# Side-chain changes in a minibinder against a PspA/IM30 family protein

The target was a PspA/IM30 family protein from *Paenibacillus*.

Target sequence: MGIINRIIQLYRANSYKEAEPVSFEVYLEAANERLREFAVIVSRLESELLSAKNRRQAIEKQQQQLREQAEQAASQQDAEAAKRYLEQSYTSKTRSAAMQQDIDKLEERIAVTKERFAELTRVIEEASSKHDAIMIRNLLASAEIEAGKTIHK

Starting binder sequence: EEEEEEEEEEEDMTEEEKEIRKKLKKLKKQTKAEVAALIIKIWQKIFQLAEDLGDGDDDDFNDEMEEMLEELEDENPELKADLAKWLKQ

Folding the sequences together gives this model.
Amino acid sequence: MGIINRIIQLYRANSYKEAEPVSFEVYLEAANERLREFAVIVSRLESELLSAKNRRQAIEKQQQQLREQAEQAASQQDAEAAKRYLEQSYTSKTRSAAMQQDIDKLEERIAVTKERFAELTRVIEEASSKHDAIMIRNLLASAEIEAGKTIHK
Amino acid sequence: EEEEEEEEEEEDMTEEEKEIRKKLKKLKKQTKAEVAALIIKIWQKIFQLAEDLGDGDDDDFNDEMEEMLEELEDENPELKADLAKWLKQ
């Protein structure tokens, strides 16, 4: 369901029921729900990052084991086995480096998304504060207008 | 007794009462416009975030907001002008 259509439906419901002011709370709750959906996206990206880091760590461990096996083969004067282990270690090193580039890109994307999420949260909080001030001003202005009817000769 | 009957009050109302009612109605319209502006600002930021995630489309946003403005014109023409101004920011 489209977010814009949801906003329009909520606005119509308030307008049709009566001449009541637009209900900020209804629209705020819809916005907070969208914010929670964004939080789920951030959580998924963080899980993906952790999984990628774990996979890279496993490859680095394999690389280290291959280097140790090459050293052992060399100490036994088995040059062909040592060469094979070193070649496999180099392949693992290359894979680990490529994964690190993907990890770095994902970390940057997460950081940017978190910054935007924080900005949206701040905008929502600021709007809530302004709404409270508007409603207080409206209440006071209404009372002053009504008092003019009572007090004003 | 009949606090919900307001259709005939304009004929029985004094000029002072008519002026007060007009001021209250104007205040209600202004408040509604200001609250709508807050709502629009929130949702503009939501659409900016969606666009940053590759899920937004500025043309779709503009089309949906134009449709909403058309529907609001029938209910409150003065609010339409305010909403259109705020959407361009």

All structures and effects on binding were computed rather than measured.

## I42L+L72M

I42L+L72M ranked about level with the starting design, which remained the incumbent. In binder helix 1, Ile42 had touched target Phe24, Ile124 and Ala127; leucine exchanged Phe24 for Val123 in a shifted pose, plausibly an even hydrophobic trade. In helix 2, Met72 gave up target Tyr11 and only grazed Ser15.

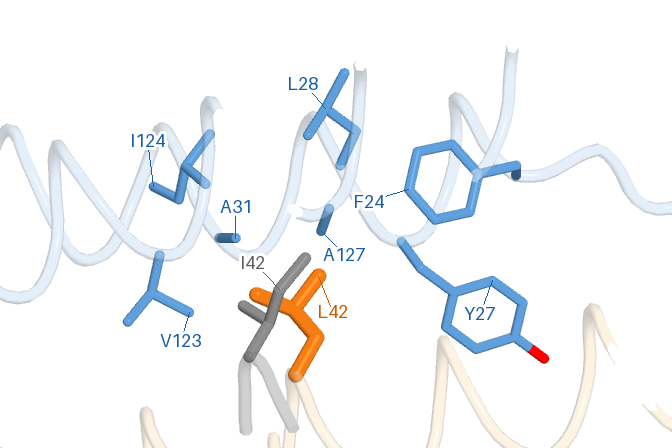
I42L near target Phe24, Val123, Ile124 and Ala127, with the old side chain gray, the new one orange and target residues blue. Dashes in these pictures mark polar contacts in a single prediction; the text follows the consensus of the predictions, so the two can differ.

## F61L+L72D

Computed binding held steady with F61L+L72D, which was not kept. As the pose shifted, binder position 61 moved from target Ile4 to Arg34 and Phe38. Asp72 lost leucine's contact with target Tyr11, again suggesting that this contact was dispensable.

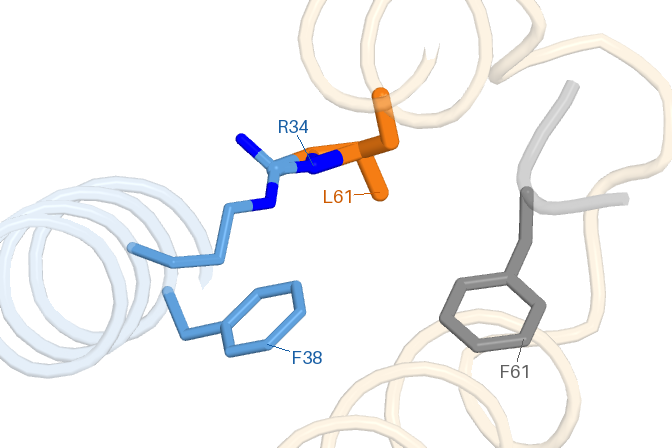
F61L beside target Arg34 and Phe38, with the old binder superposed on the new pose.

## I42P

I42P underperformed the incumbent in silico. Proline reached only target Val123 instead of Phe24, Ile124 and Ala127, and neighbouring binder Trp43 lost target Ile3, Ala30 and Ala31. Lacking a backbone amide hydrogen, proline may have distorted helix 1 as well as reducing hydrophobic coverage.

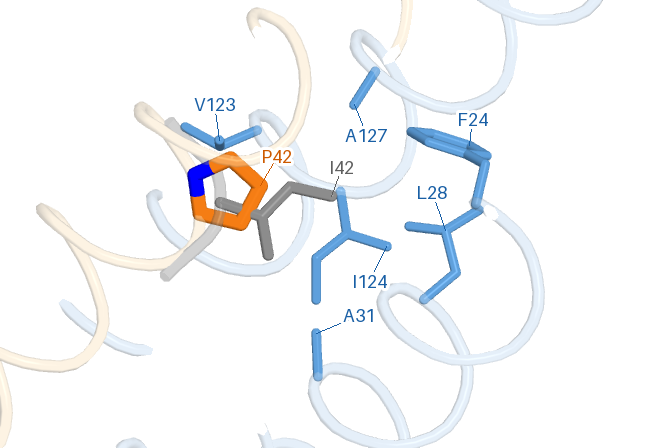
I42P with target Phe24, Val123, Ile124 and Ala127.

## I20E+F61I

Predicted binding was essentially unchanged by I20E+F61I, and the incumbent stayed. Binder Glu20 still touched target Ile145 but exchanged Lys149 for the like-charged Glu146, while binder Ile61 preserved the contact with target Ile4. The potential repulsion carried no evident net cost.

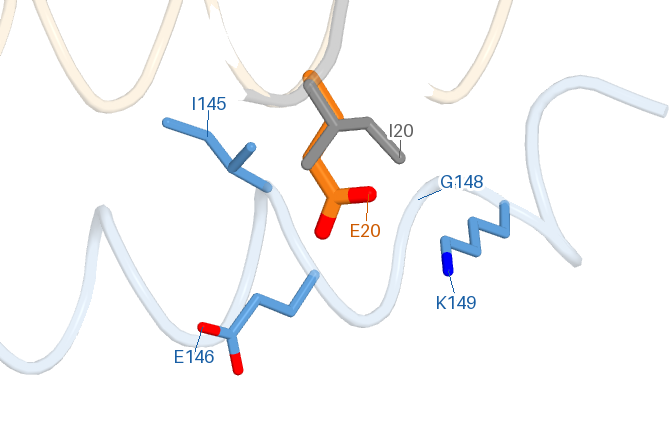
I20E near target Ile145, Glu146 and Lys149.

## T31S+I46M

T31S+I46M performed comparably in silico and was set aside. Binder Ser31 retained threonine's hydrogen bond to target Asn138 and also bonded to Arg137. Binder Met46 kept target Ala31, Arg34 and Leu120 but lost Phe38. Conserving the hydroxyl and the hydrophobic side chain may have sufficed, although the pose shifted.

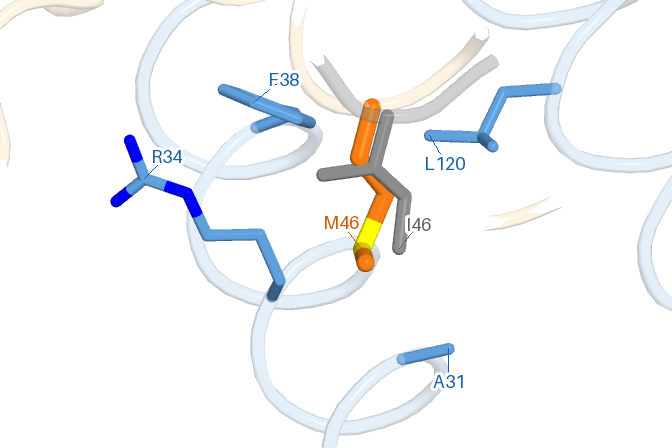
I46M among target Ala31, Arg34, Phe38 and Leu120.

## D52W

D52W outperformed the starting design in silico and became the incumbent. Near the end of binder helix 1, Asp52 had formed a salt bridge with target Arg116. Tryptophan instead lay against target Arg109, Val112, Thr113 and Arg116, with a hydrogen bond to Thr113 and a backbone hydrogen bond to Arg109. Covering valine and the long arginine side chains with a broad ring probably outweighed the lost charge pair.

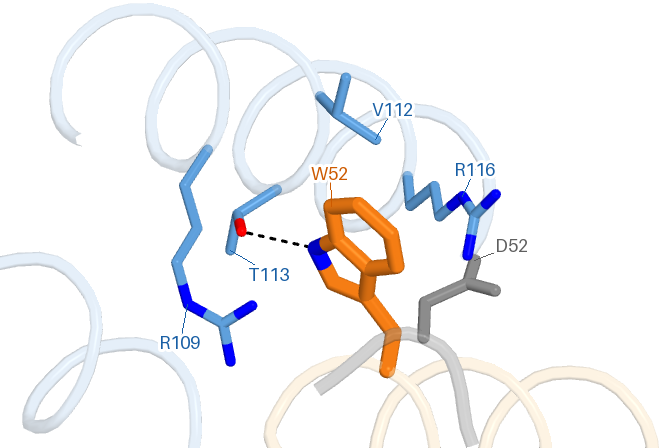
D52W against target Arg109, Val112, Thr113 and Arg116.

## A50I+D59R

Adding A50I+D59R left the ranking much the same, so neither change was retained. Binder Ile50 touched target Phe38 as alanine had, and position 59 still had no stable partner. The pose shifted and binder Trp52 lost packing against target Arg109 and Thr113, perhaps offset by a salt bridge from binder Glu64 to target Arg44.

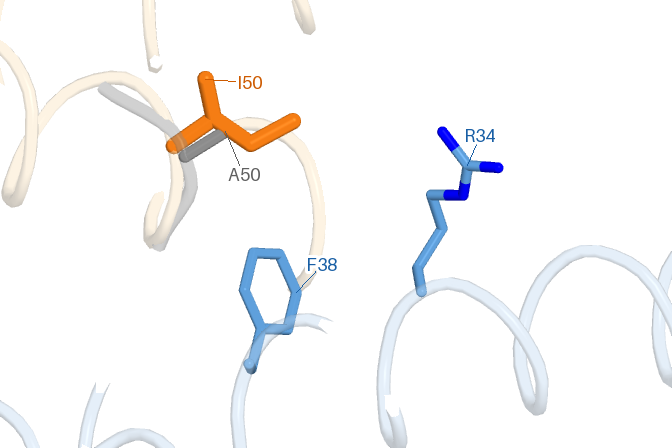
A50I beside target Arg34 and Phe38.

## L49F

L49F made little difference to computed binding and was not adopted. Binder Leu49 had rested against target Phe38; phenylalanine also reached Thr113, Arg116, Phe117 and Leu120. Binder Ile46 and Glu64 meanwhile lost packing against target Arg34 and Ile4, respectively, which may have cancelled any benefit.

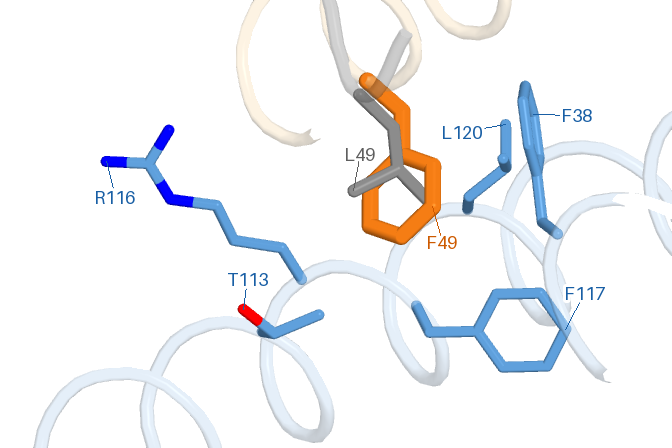
L49F among target Phe38, Thr113, Arg116, Phe117 and Leu120.

## L38R+E64Q

Predicted binding was weaker with L38R+E64Q. Binder Leu38 had nestled among target Phe24, Ala127, Lys130 and His131. In a shifted pose, arginine kept only Ala127 and Lys130, bringing like charges together. Binder Gln64 lost glutamate's hydrogen bonds to the target backbone at Ile3 and Ile4, so either change could have been responsible.

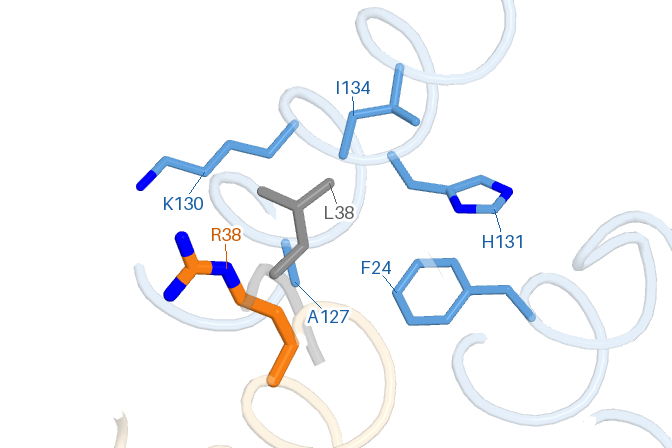
L38R near target Phe24, Ala127, Lys130 and His131.

## K23L

K23L ranked alongside the incumbent without replacing it. Both lysine and leucine at binder position 23 leaned on target Ile145, suggesting that this contact needed only an aliphatic chain.

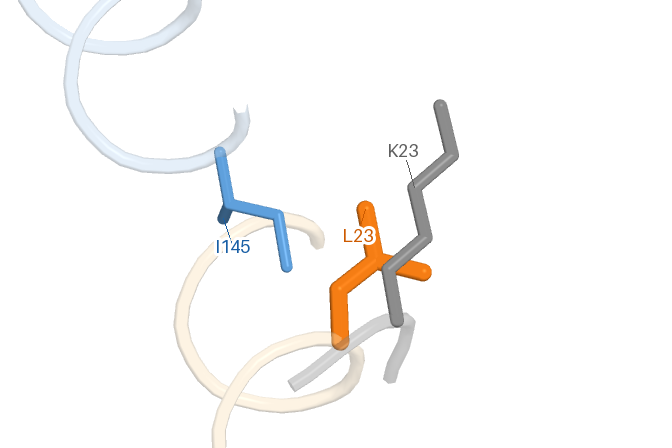
K23L beside target Ile145.

## I39A+L49Y

Computed binding went down with I39A+L49Y. Binder Ala39 kept target Tyr27 but lost Phe24. Binder Tyr49 extended beyond target Phe38 to Arg116, Glu119 and Leu120, hydrogen bonding to Glu119. The pose shifted, and binder Leu38 also lost target Phe24. Uncovering that ring may have been costly, although neither change was tested alone.

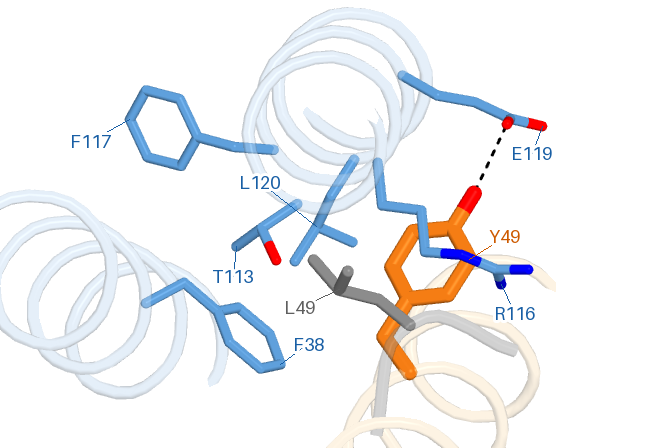
L49Y with target Phe38, Arg116, Glu119 and Leu120.

## L38K+E67L

L38K+E67L ranked far worse than the incumbent. Binder Lys38 abandoned target Phe24, Ala127 and His131, touching only Lys130. Binder position 67 lost just a glancing contact with target Asn5. Placing a cation in leucine's largely nonpolar site seemed the likelier cause, though the pairing left this unproven.

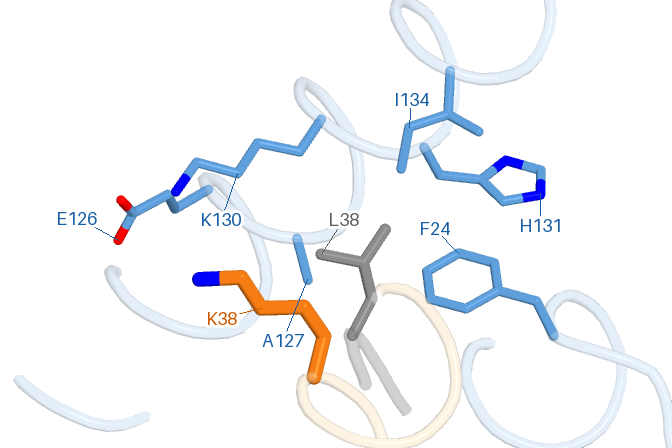
L38K near target Phe24, Ala127, Lys130 and His131.

## I42F

With I42F, predicted binding was far weaker. Binder Ile42 had fitted against target Ile124 and Ala127; phenylalanine touched Ala31, Arg34, Leu35, Leu120 and Ile124. The pose shifted, and binder Lys23 and Leu24 lost target Ile145. The ring was probably too bulky to preserve the seating of helix 1, despite its wider reach.

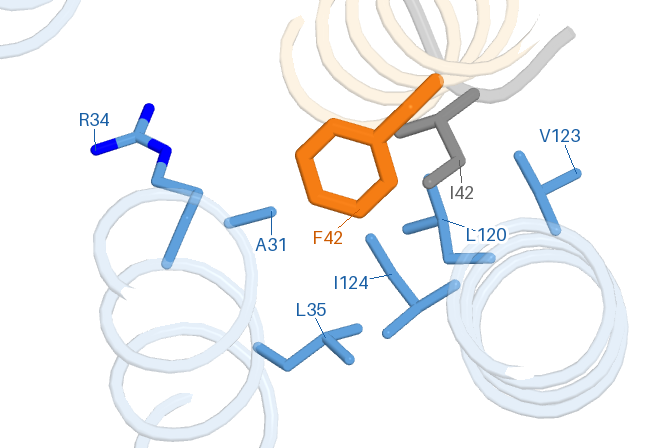
I42F among target Ala31, Arg34, Leu35, Leu120 and Ile124, with the old binder superposed on the new pose.

## D82I

D82I had no appreciable effect in silico and was dropped. Neither side chain at this position in binder helix 3 engaged the target consistently.

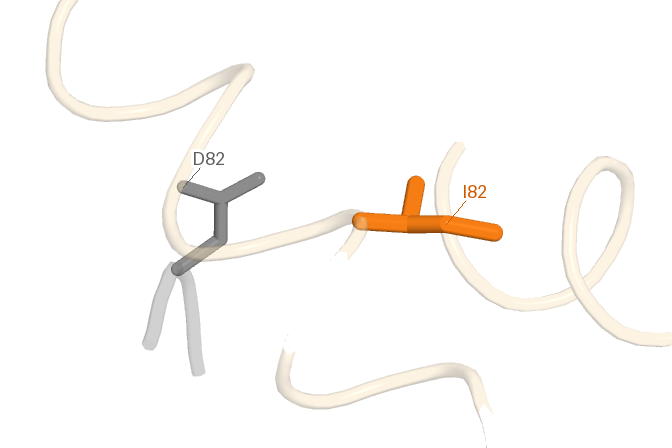
D82I with the old binder superposed on the new pose and no target residue near enough to draw.

## D57A+F61M

Computed binding went up with D57A+F61M, and both changes joined D52W in the incumbent. Binder loop position 57 lacked a stable target contact before and after. Binder Phe61 had touched target Ile4 and Arg34, whereas the flexible Met61 settled against Tyr27. In the binder loop, Asp55 gained a backbone hydrogen bond to target Arg34 and contact with Ile41, and Asp58 formed a salt bridge with Arg34. The benefit may therefore have been partly indirect, and could not be assigned to either change.

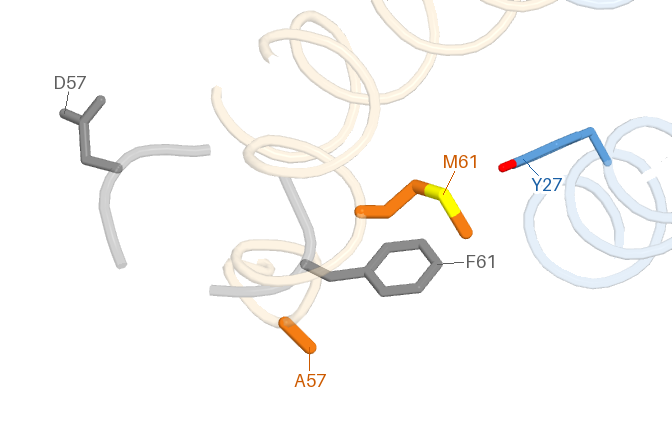
D57A+F61M with target Tyr27, the old binder superposed on the new pose.

## Q30K+L49F

Q30K+L49F underperformed the new incumbent in silico. Binder Gln30 had been free of persistent contacts, but lysine placed its charge near target Arg137. Binder Phe49 added target Thr113 and Leu120 to leucine's partners, while the pose shifted and binder Asp55 lost its salt bridge to target Arg34. Repulsion was a plausible cause, since L49F alone had been neutral, albeit in an earlier background.

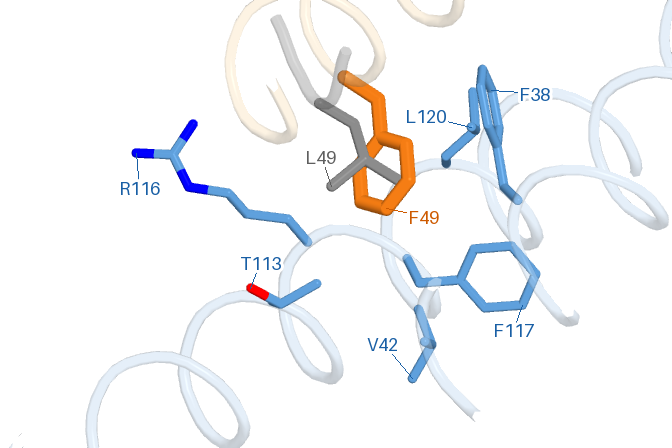
L49F beside target Phe38, Thr113, Arg116, Phe117 and Leu120.

## I42Y+L49I

The variant I42Y+L49I ranked worse. Binder Tyr42 left target Ile124 and hydrogen bonded to Glu126 and Lys130, while binder Ile49 traded target Phe117 for Glu119, Leu120 and Val123. In the shifted pose, binder Val35 lost target Phe24. Aromatic bulk at position 42 may again have displaced the helix, though I49I could have contributed.

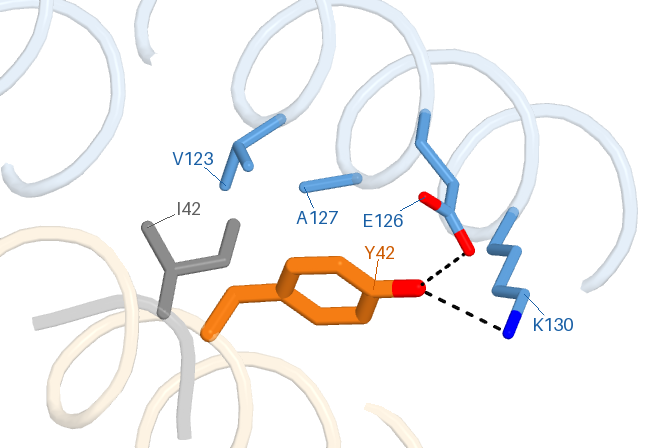
I42Y near target Val123, Glu126, Ala127 and Lys130, with the old binder superposed on the new pose.

## K28T

K28T left predicted binding about where it was and was not carried forward. Binder Lys28 had touched target Glu18, and threonine met Ala19 instead, apparently an equivalent exchange.

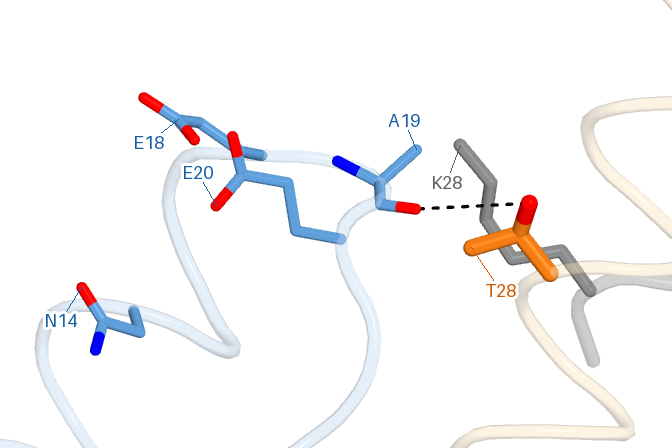
K28T near target Glu18 and Ala19.

## D52W+D57A+F61M and what the predictions favored

The best design carried D52W+D57A+F61M and ranked far better than the start, with a confidently predicted interface.

Final binder sequence: EEEEEEEEEEEDMTEEEKEIRKKLKKLKKQTKAEVAALIIKIWQKIFQLAEWLGDGADDDMNDEMEEMLEELEDENPELKADLAKWLKQ

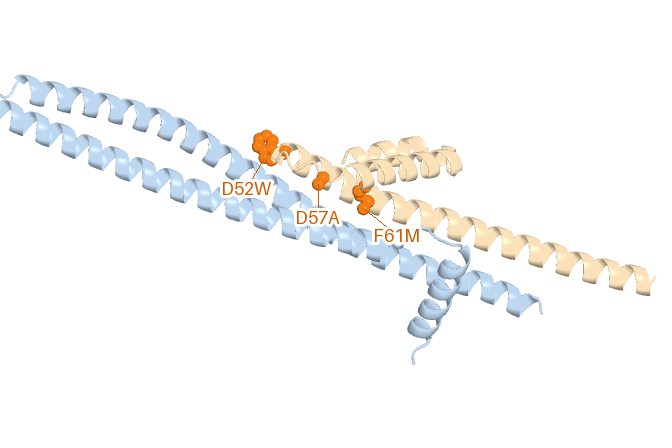
The final complex, with the target pale blue, the binder pale orange and the side chains changed by D52W+D57A+F61M as orange spheres.

The predictions favored a long binder helix with a mostly aliphatic face. Its Ile20, Leu24 and Leu27 covered the target from Asn138 to Lys149; Val35, Leu38 and Ile39 surrounded target Phe24; Ile42 met target Ile124 and Ala127; and Ile46, Leu49, Ala50 and Leu53 gathered around target Phe38. A hydroxyl at binder position 31 and a carboxylate at 34 complemented target Asn138 and Arg137, respectively.

Tryptophan at binder position 52, spanning target Arg109 to Arg116, was the only single change that strengthened predicted binding. Binder Ala57 and Met61 were favored as a pair, with methionine on target Tyr27 and acidic loop residues engaging target Arg34.

The predictions disfavored proline and phenylalanine at binder position 42, where isoleucine or leucine fitted. Evidence from paired changes also argued, less firmly, against tyrosine at 42, positive charge at 30 or 38, and alanine at 39. Extra bulk at 49 or 50 brought no computed advantage.